Swaps in a minibinder against SCAN domain-containing protein 3

The surface this binder covers is a stretch of beta sheet flanked by helices and loops, with many aromatic and aliphatic side chains. It belongs to SCAN domain-containing protein 3 from Nosematidae, and the sequence used may be a single domain. The 63-residue minibinder pairs a short strand with the target's sheet and lays a helix beside it. All structures and binding outcomes here come from computation, not measurement.

Target sequence: MVNGCEICQSRRALVTSPIIRPIIAIHQRERYIVDLVDFRYYSDVNGGFKWMLVMVDFFSKYMWTVPLKEKSASAVVPAIRTIFMTFGPSFLLHSDNGREFCNELMTLMLDEFQVRHVKDRARSP

Starting binder: QIIIFEVKLDGSEEEREKLKKELIEEIKSKKPPSPIAFLETFTLLAALFPKDEFKKLPKKLPQ

Predicted complex (target, then binder):
Amino acid sequence: MVNGCEICQSRRALVTSPIIRPIIAIHQRERYIVDLVDFRYYSDVNGGFKWMLVMVDFFSKYMWTVPLKEKSASAVVPAIRTIFMTFGPSFLLHSDNGREFCNELMTLMLDEFQVRHVKDRARSP
Amino acid sequence: QIIIFEVKLDGSEEEREKLKKELIEEIKSKKPPSPIAFLETFTLLAALFPKDEFKKLPKKLPQ
């Protein structure tokens, strides 16, 4: 289930499509940046989803999102694992130091894919 | 079940800002046509925020 582009095409009327890129493999998949976006305010109109995991390939600017019903390792880790299985892992995963990213489930999953975890300093949420 | 949206936007900064304003209004003002459409609108909006190597994605979209 790696598709949502049908409605993305209708929303992209102001930007060119398809995305055209040279095939240059330098620096792609070097670093994914991941975070959670809080949209609990809208959960009653979106099917009950309260958080959105957002992951971006820093070099290529490709982005993936996964709506989540909770902010937890048990929700976040499988979502990231599915992106890795579907699109390929990065060498580095860059996140903040939130517990949803910094936990044993994440460590075990990142070791499975040989991904190095890079964490920011703590900042207020 | 894990739903993944994949997106990359193109266009000038002015076109991106216009789209951003339209998506914010759509989120704030009305019921979406469907829950999936809402999630796609959020995904498009998230893609319009700046991303730098050491900056975080926005923690919360505008309400």

Each mutant is built on the running best and compared with it. Target residues are labelled as such, and all others are the binder's.

K51M replaces a lysine in the binder's third helix that only grazes target V56 and K61. Predicted affinity increases greatly, and the mutant becomes the running best. M51 rests against target V54, and the binder shifts so that F54 meets target V37 and F39 and E6 hydrogen-bonds to target Y62, while I27, P32 and L39 give up some packing. An uncharged, flexible side chain probably lets this helix settle onto the hydrophobic face of the sheet.

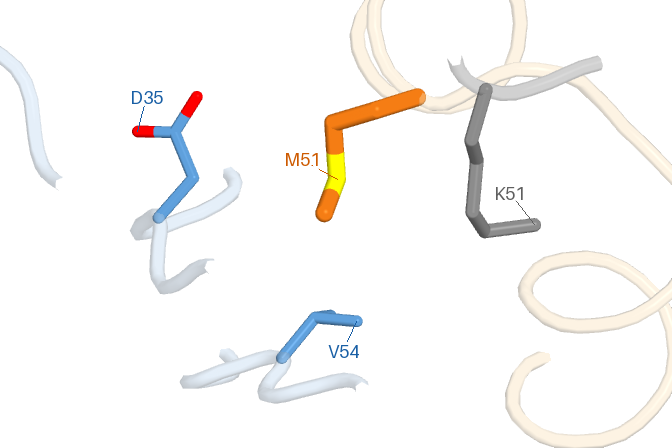
K51M near target D35 and V54, with the old binder laid onto the new pose, the old side chain in gray, the new one in orange and target residues in blue. Throughout, dashed lines are the polar contacts of just the one model drawn; the description keeps to bonds found in a majority of the models.

D10Q/A46Y changes a loop aspartate that brushes target R21 and a second-helix alanine that just reaches target M63. The pair is predicted to weaken binding and is dropped. Q10 has no lasting partner, while Y46 lies against target V37, M52, V54 and M63. The binder moves, parting M51 from target V54 and F54 from target V37, so the tyrosine may be competing for surface the third helix already covers.

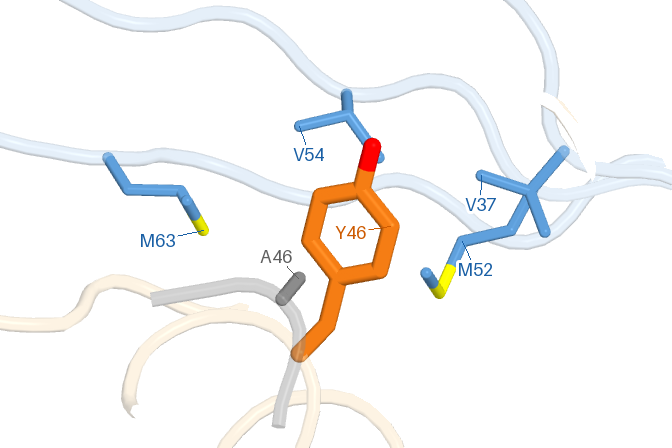
A46Y with target V37, M52, V54 and M63.

In F5L/I36L/P62V, the original F5 makes a backbone hydrogen bond with target T65 and leans on target P67, I36 has no regular contact, and the P62 backbone bonds to target Y42. Predicted affinity is about the same, so the running best stays. L5 keeps the strand pairing but loses target P67, and V62 contacts target Y41 and Y42. Gains and losses in the shifted pose may cancel.

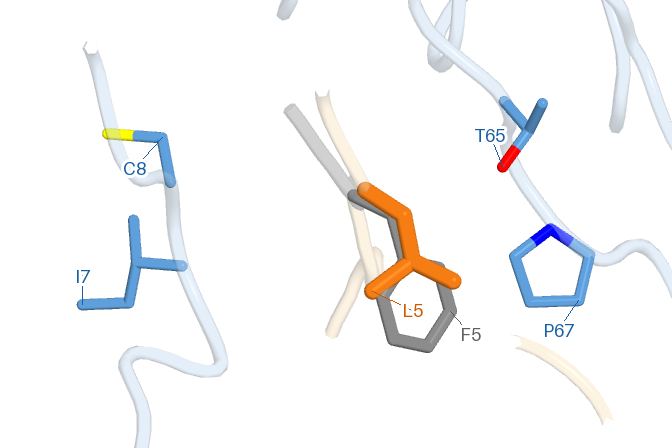
F5L with target I7, C8, T65 and P67.

E22Q/P35Y/L44W alters two residues with no stable target contact, along with P35, which sits against target N46 in the second helix. Predicted affinity decreases sharply. Y35 reaches target N46 and F49, and W44 finds target V15, but the binder moves and F38, L39 and F54 each lose packing. The bulky rings may unseat the helix, although no swap can be blamed alone.

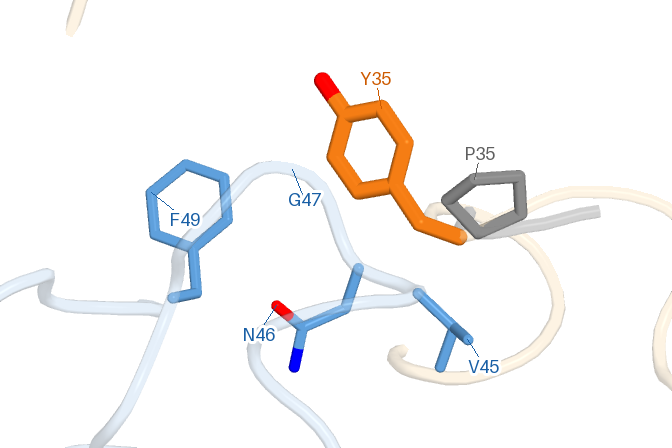
P35Y with target V45, N46, G47 and F49.

T43V acts on a second-helix threonine that both touches and hydrogen-bonds to target T65. This single swap is predicted to weaken binding greatly, and the binder can no longer be placed reliably. Valine is nearly the same shape as threonine but has a methyl in place of the hydroxyl, which suggests that the hydrogen bond helps locate the helix.

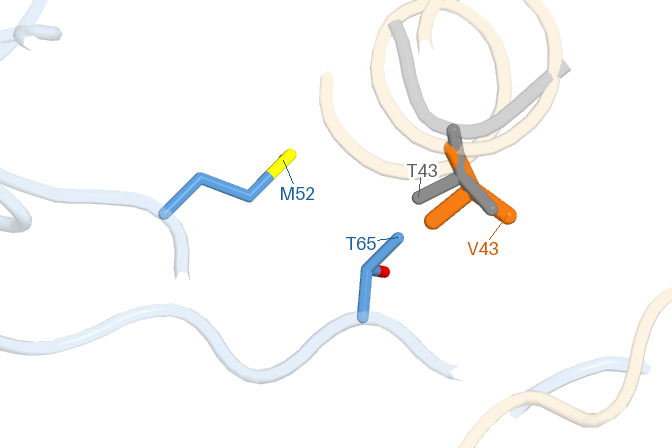
T43V laid onto the earlier pose, with target M52 and T65.

F42K/A46R replaces F42, which lies against target F39 and Y42, and A46, at the edge of target M63. A large decrease in predicted affinity follows, with no dependable pose from which to read contacts. Both swaps would point a positive charge at a hydrophobic patch, and the cost of stripping water from those charges is a plausible cause.

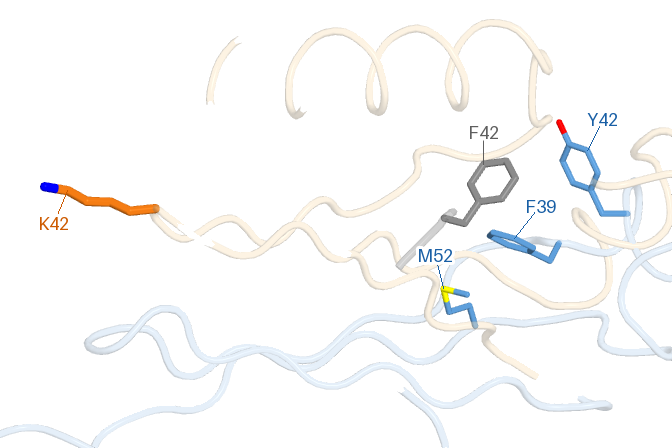
F42K laid onto the earlier pose, with target F39, Y42 and M52.

D10E/T43S/P58N involves D10, close to target R21, T43, bonded to target T65, and the third-helix P58, which nestles among target V37, F39 and Y42 and bonds to that tyrosine through its backbone. Binding is predicted to be much weaker. E10 has no settled contact, and S43 keeps both interactions with target T65. N58 trades the proline's contacts for a hydrogen bond to the backbone of target D38. Lost hydrophobic packing at 58 is a likely cause, though the serine may contribute.

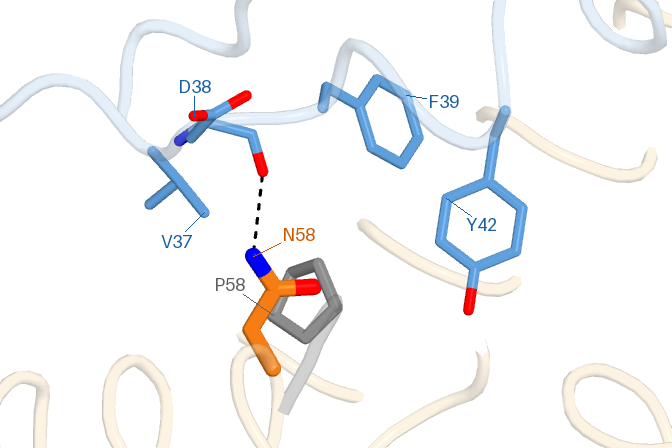
P58N with target V37, D38, F39 and Y42.

F5R changes the strand residue that pairs with target T65 and covers target P67. Predicted affinity falls steeply. R5 retains the backbone bond but leaves target P67, and E6, L39 and Q63 lose contacts too. Leucine also left that proline in a mutant with little net change, so the arginine's charge or length is a likelier problem than the missing ring.

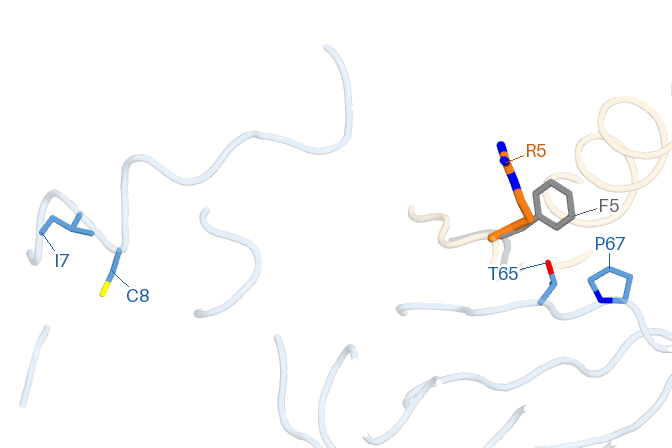
F5R with target I7, C8, T65 and P67.

I2M/P58V/L61K spans both ends of the binder: I2 touches target P78, A79 and T82, P58 touches target V37, F39 and Y42, and the L61 backbone bonds to target Y42. Predicted binding hardly changes, and the swaps are not kept. M2 adds target V66, whereas V58 packs only against target F39 and K61 skims target Y41. Extra packing at one end may offset lost hydrogen bonds at the other.

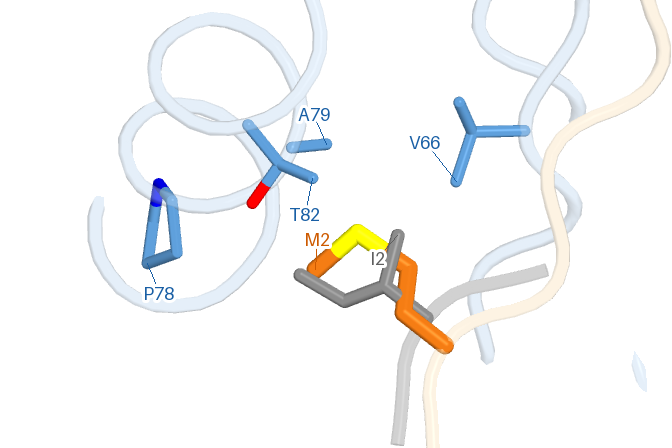
I2M with target V66, P78, A79 and T82.

In V7W/E40R/P62L, the outgoing V7 both pairs with and packs against target M63, E40 has no consistent partner, and the P62 backbone bonds to target Y42. The mutant is predicted to weaken binding considerably. W7 keeps its backbone bond but lies against target R11, R12 and A13, R40 comes near target R11 and A13, and L62 contacts target Y41 and Y42. The pose shifts, perhaps because tryptophan does not fit the valine's space or because the arginines repel.

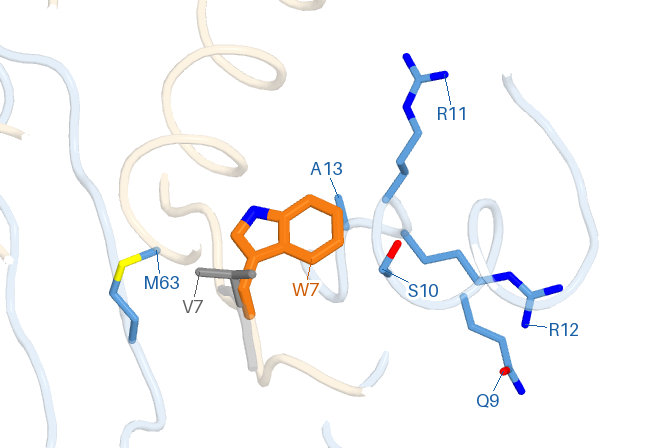
V7W with target Q9, S10, R11, R12, A13 and M63.

D10E on its own lengthens the loop residue that lightly touches target R21. Predicted affinity holds level, and the running best is unchanged. In a shifted pose, E10 only brushes target V15. This position seems peripheral, which points to T43S, P58N or both as the source of the decrease in D10E/T43S/P58N.

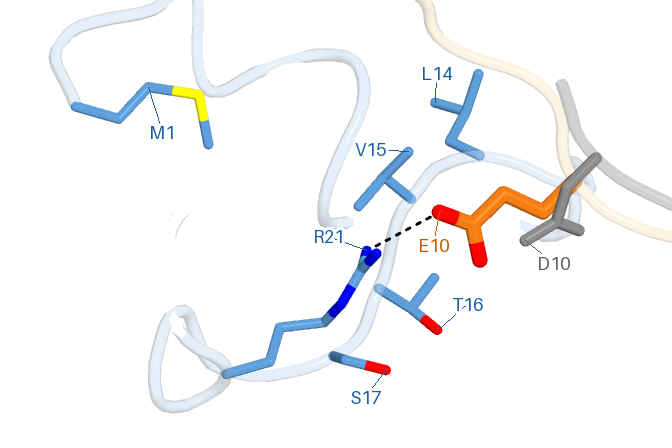
D10E with target M1, L14, V15, T16, S17 and R21.

I4S/L9A/E40A swaps I4, which fits among target W64, V66, T82 and I83, and two residues without persistent target contacts. Predicted affinity decreases greatly, and no trustworthy pose emerges. A small polar serine would probably leave that hydrophobic pocket unfilled, though the alanines could also affect the binder's own fold.

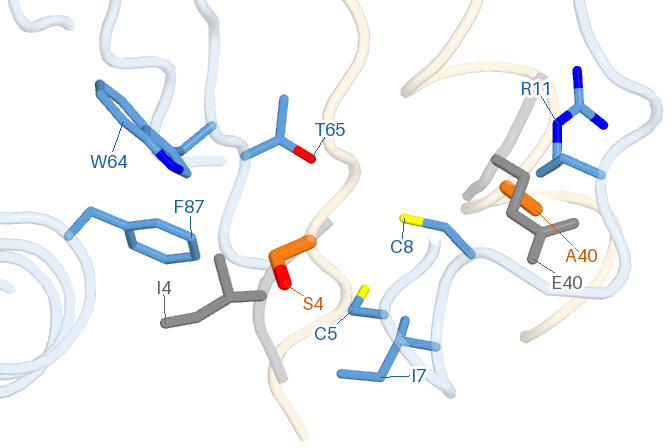
I4S and E40A laid onto the earlier pose, with target C5, I7, C8, R11, W64, T65 and F87.

V7L/E22Y changes the strand valine on target M63 and a first-helix glutamate with no steady partner. Together they are predicted to weaken binding. L7 holds the backbone bond but no longer packs against target M63, and Y22 meets target I7 as the binder shifts. Like tryptophan, leucine may suit this spot less than compact, strand-favoring valine, but neither swap is tested alone.

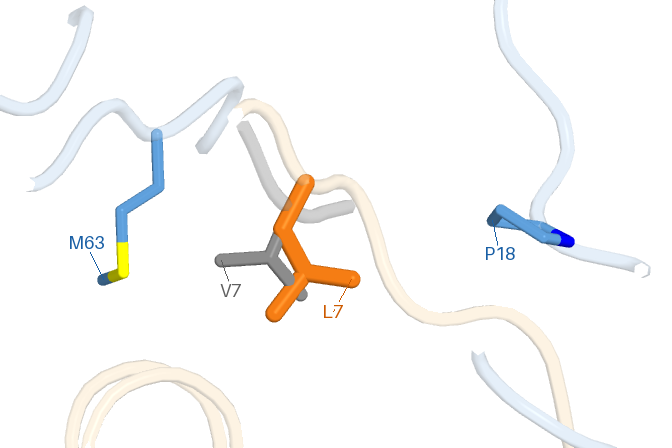
V7L with target P18 and M63.

A47W replaces a second-helix alanine that sits on target M63. The result is a large drop in predicted affinity. W47 still touches target M63 and adds a hydrogen bond to the backbone of target K61, but the binder moves, separating E6 from target W64, V7 from target M63 and F54 from target M52. There appears to be room here only for a small side chain.

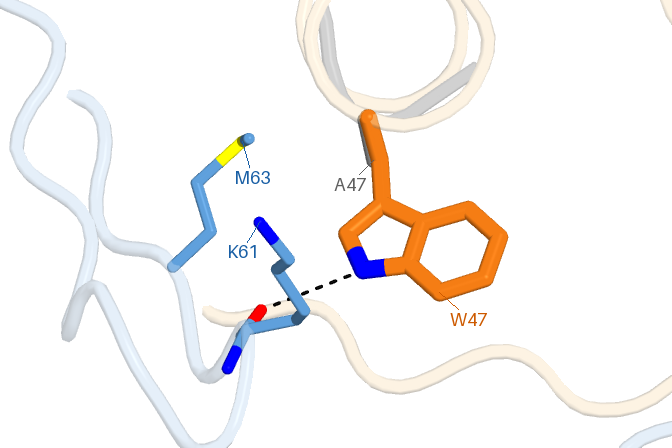
A47W with target K61 and M63.

E26I/P58V takes a first-helix glutamate, which has no stable contact in the running best, and the proline on target V37, F39 and Y42. The pair is predicted to strengthen binding and becomes the running best. I26 also lacks a partner, V58 reproduces the proline's contacts, and a few others disappear as the pose shifts. The contacts do not explain the gain, and neither swap is isolated.

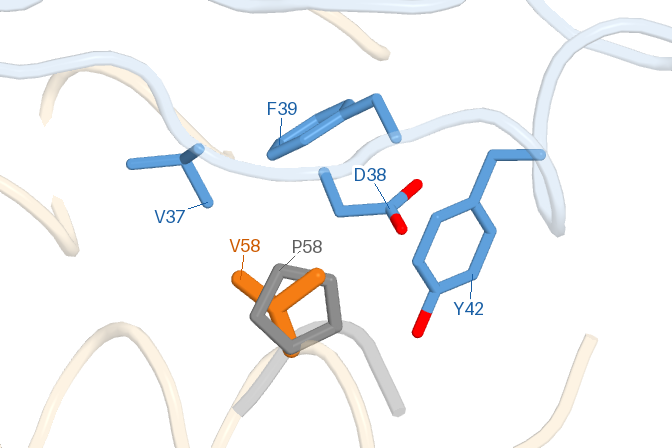
P58V with target V37, D38, F39 and Y42.

In I2P/E6P/I36E, I2 starts out on target P78 and A79, E6 hydrogen-bonds to target Y62 and lies against it and target W64 and F87, and I36 has no regular contact. Predicted affinity is essentially unchanged, so nothing is carried forward. P2 touches target A79 and T82, P6 touches target Y62 and F87, and A47 loses target M63. The proline ring may provide enough nonpolar contact to make up for the glutamate's hydrogen bond.

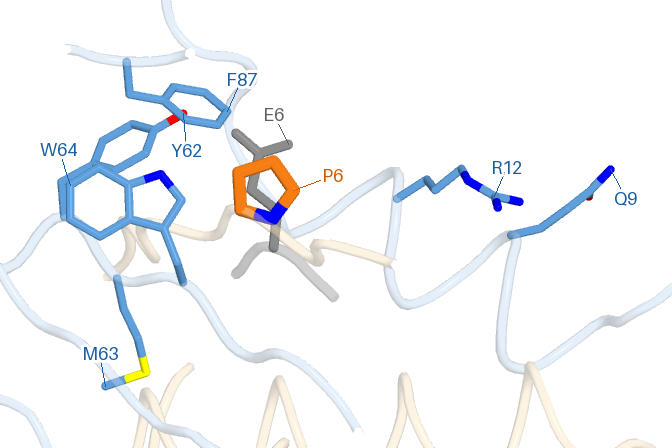
E6P with target Q9, R12, Y62, M63, W64 and F87.

D52E extends a third-helix aspartate that has no lasting contact with the target. It is predicted to leave binding much as it was and is not kept. E52 comes close to the like charge of target D35, apparently at little cost, perhaps because water screens the pair.

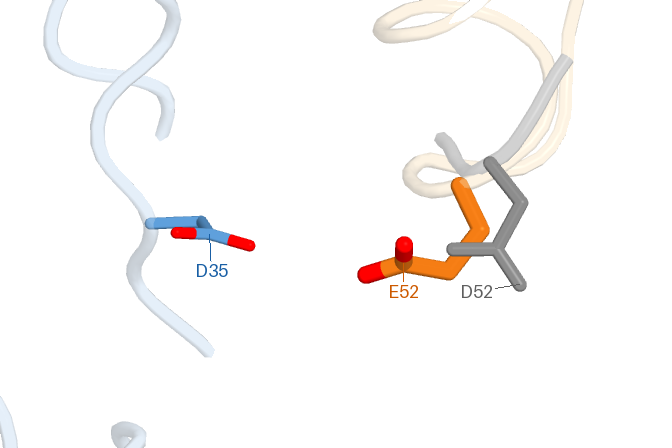
D52E with target D35.

I4H/A47Q changes I4, surrounded by target W64, V66, T82, I83 and F87, and A47, on target M63. Predicted binding weakens markedly. H4 only grazes target M63, W64 and T65, while Q47 stays on target M63. The binder shifts, gaining contacts through I27 and K30 but losing the V7 backbone bond. A polar residue at 4, a larger one at 47, or both may pry the strand loose.

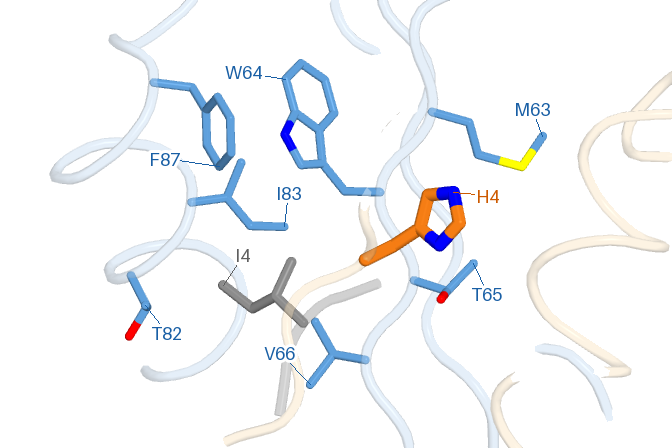
I4H with target M63, W64, T65, V66, T82, I83 and F87.

E6P/F42M/P62A replaces E6, on target Y62, W64 and F87, F42, on target F39 and Y42, and P62, now only just in reach of target Y42. Predicted affinity increases, and all three swaps are kept. P6 contacts target Y62 and F87, M42 preserves the phenylalanine's partners, and I2 regains target T82. A62 packs against target Y41 and Y42 and makes a backbone hydrogen bond to the latter. That closer fit may explain the gain, but the credit cannot be divided among the swaps.

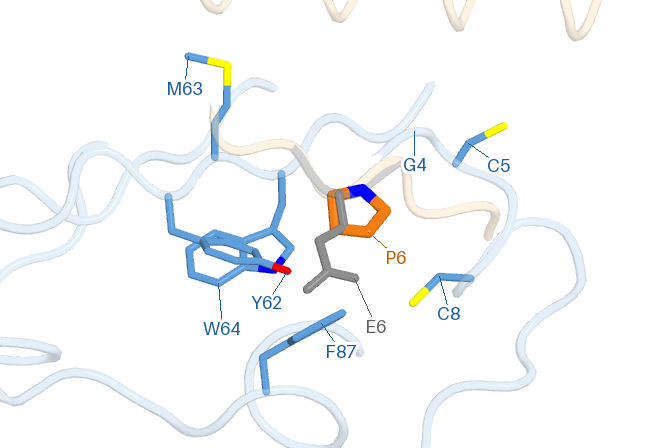
E6P with target G4, C5, C8, Y62, M63, W64 and F87.

This mutant is the overall best, carrying E6P/E26I/F42M/K51M/P58V/P62A. It is predicted to bind far more strongly than the starting binder, and its interface is modelled with confidence.

Final binder: QIIIFPVKLDGSEEEREKLKKELIEIIKSKKPPSPIAFLETMTLLAALFPMDEFKKLVKKLAQ

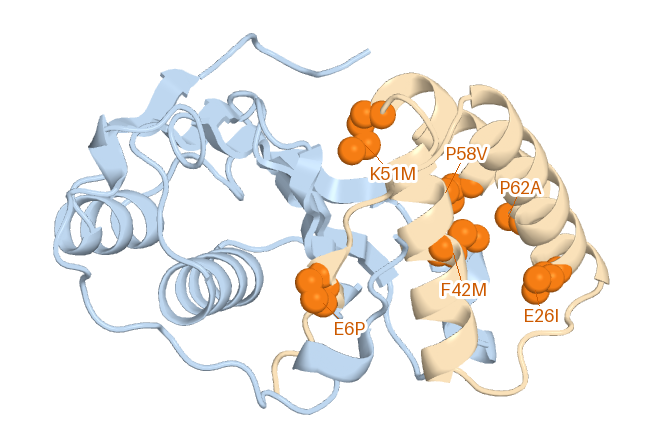
The final complex, with the target in pale blue, the binder in pale orange and side chains that differ from the start as orange spheres.

Against this target, the predictions favor a paired strand backed by closely fitting hydrophobic side chains. Binder positions 5 and 7 make backbone hydrogen bonds with target T65 and M63, and appear to suit a nonpolar residue and a compact valine, respectively. Isoleucine at 4 fills the pocket by target W64, T82 and I83. In the second helix, F38 and L39 cover the region around target N46, phenylalanine or methionine at 42 meets target F39 and Y42, threonine at 43 bonds to target T65, and alanines are favored at 46 and 47.

In the third helix, methionine at 51, against target V54, gives the only predicted gain traceable to a single swap. F54, a nonpolar residue at 58 and alanine at 62 continue the packing across target V37, F39, Y41 and Y42, and K55 forms a salt bridge with target D35. Positions 2, 10, 36 and 52 tolerate some variation. The predictions argue most directly against arginine at 5, losing the hydroxyl at 43 and a bulky residue at 47. Combined mutants also suggest avoiding polar or charged residues at 4, 42 and 58 and larger ones at 7 and 46, since new contacts from a big side chain can come at the expense of those that already seat the binder.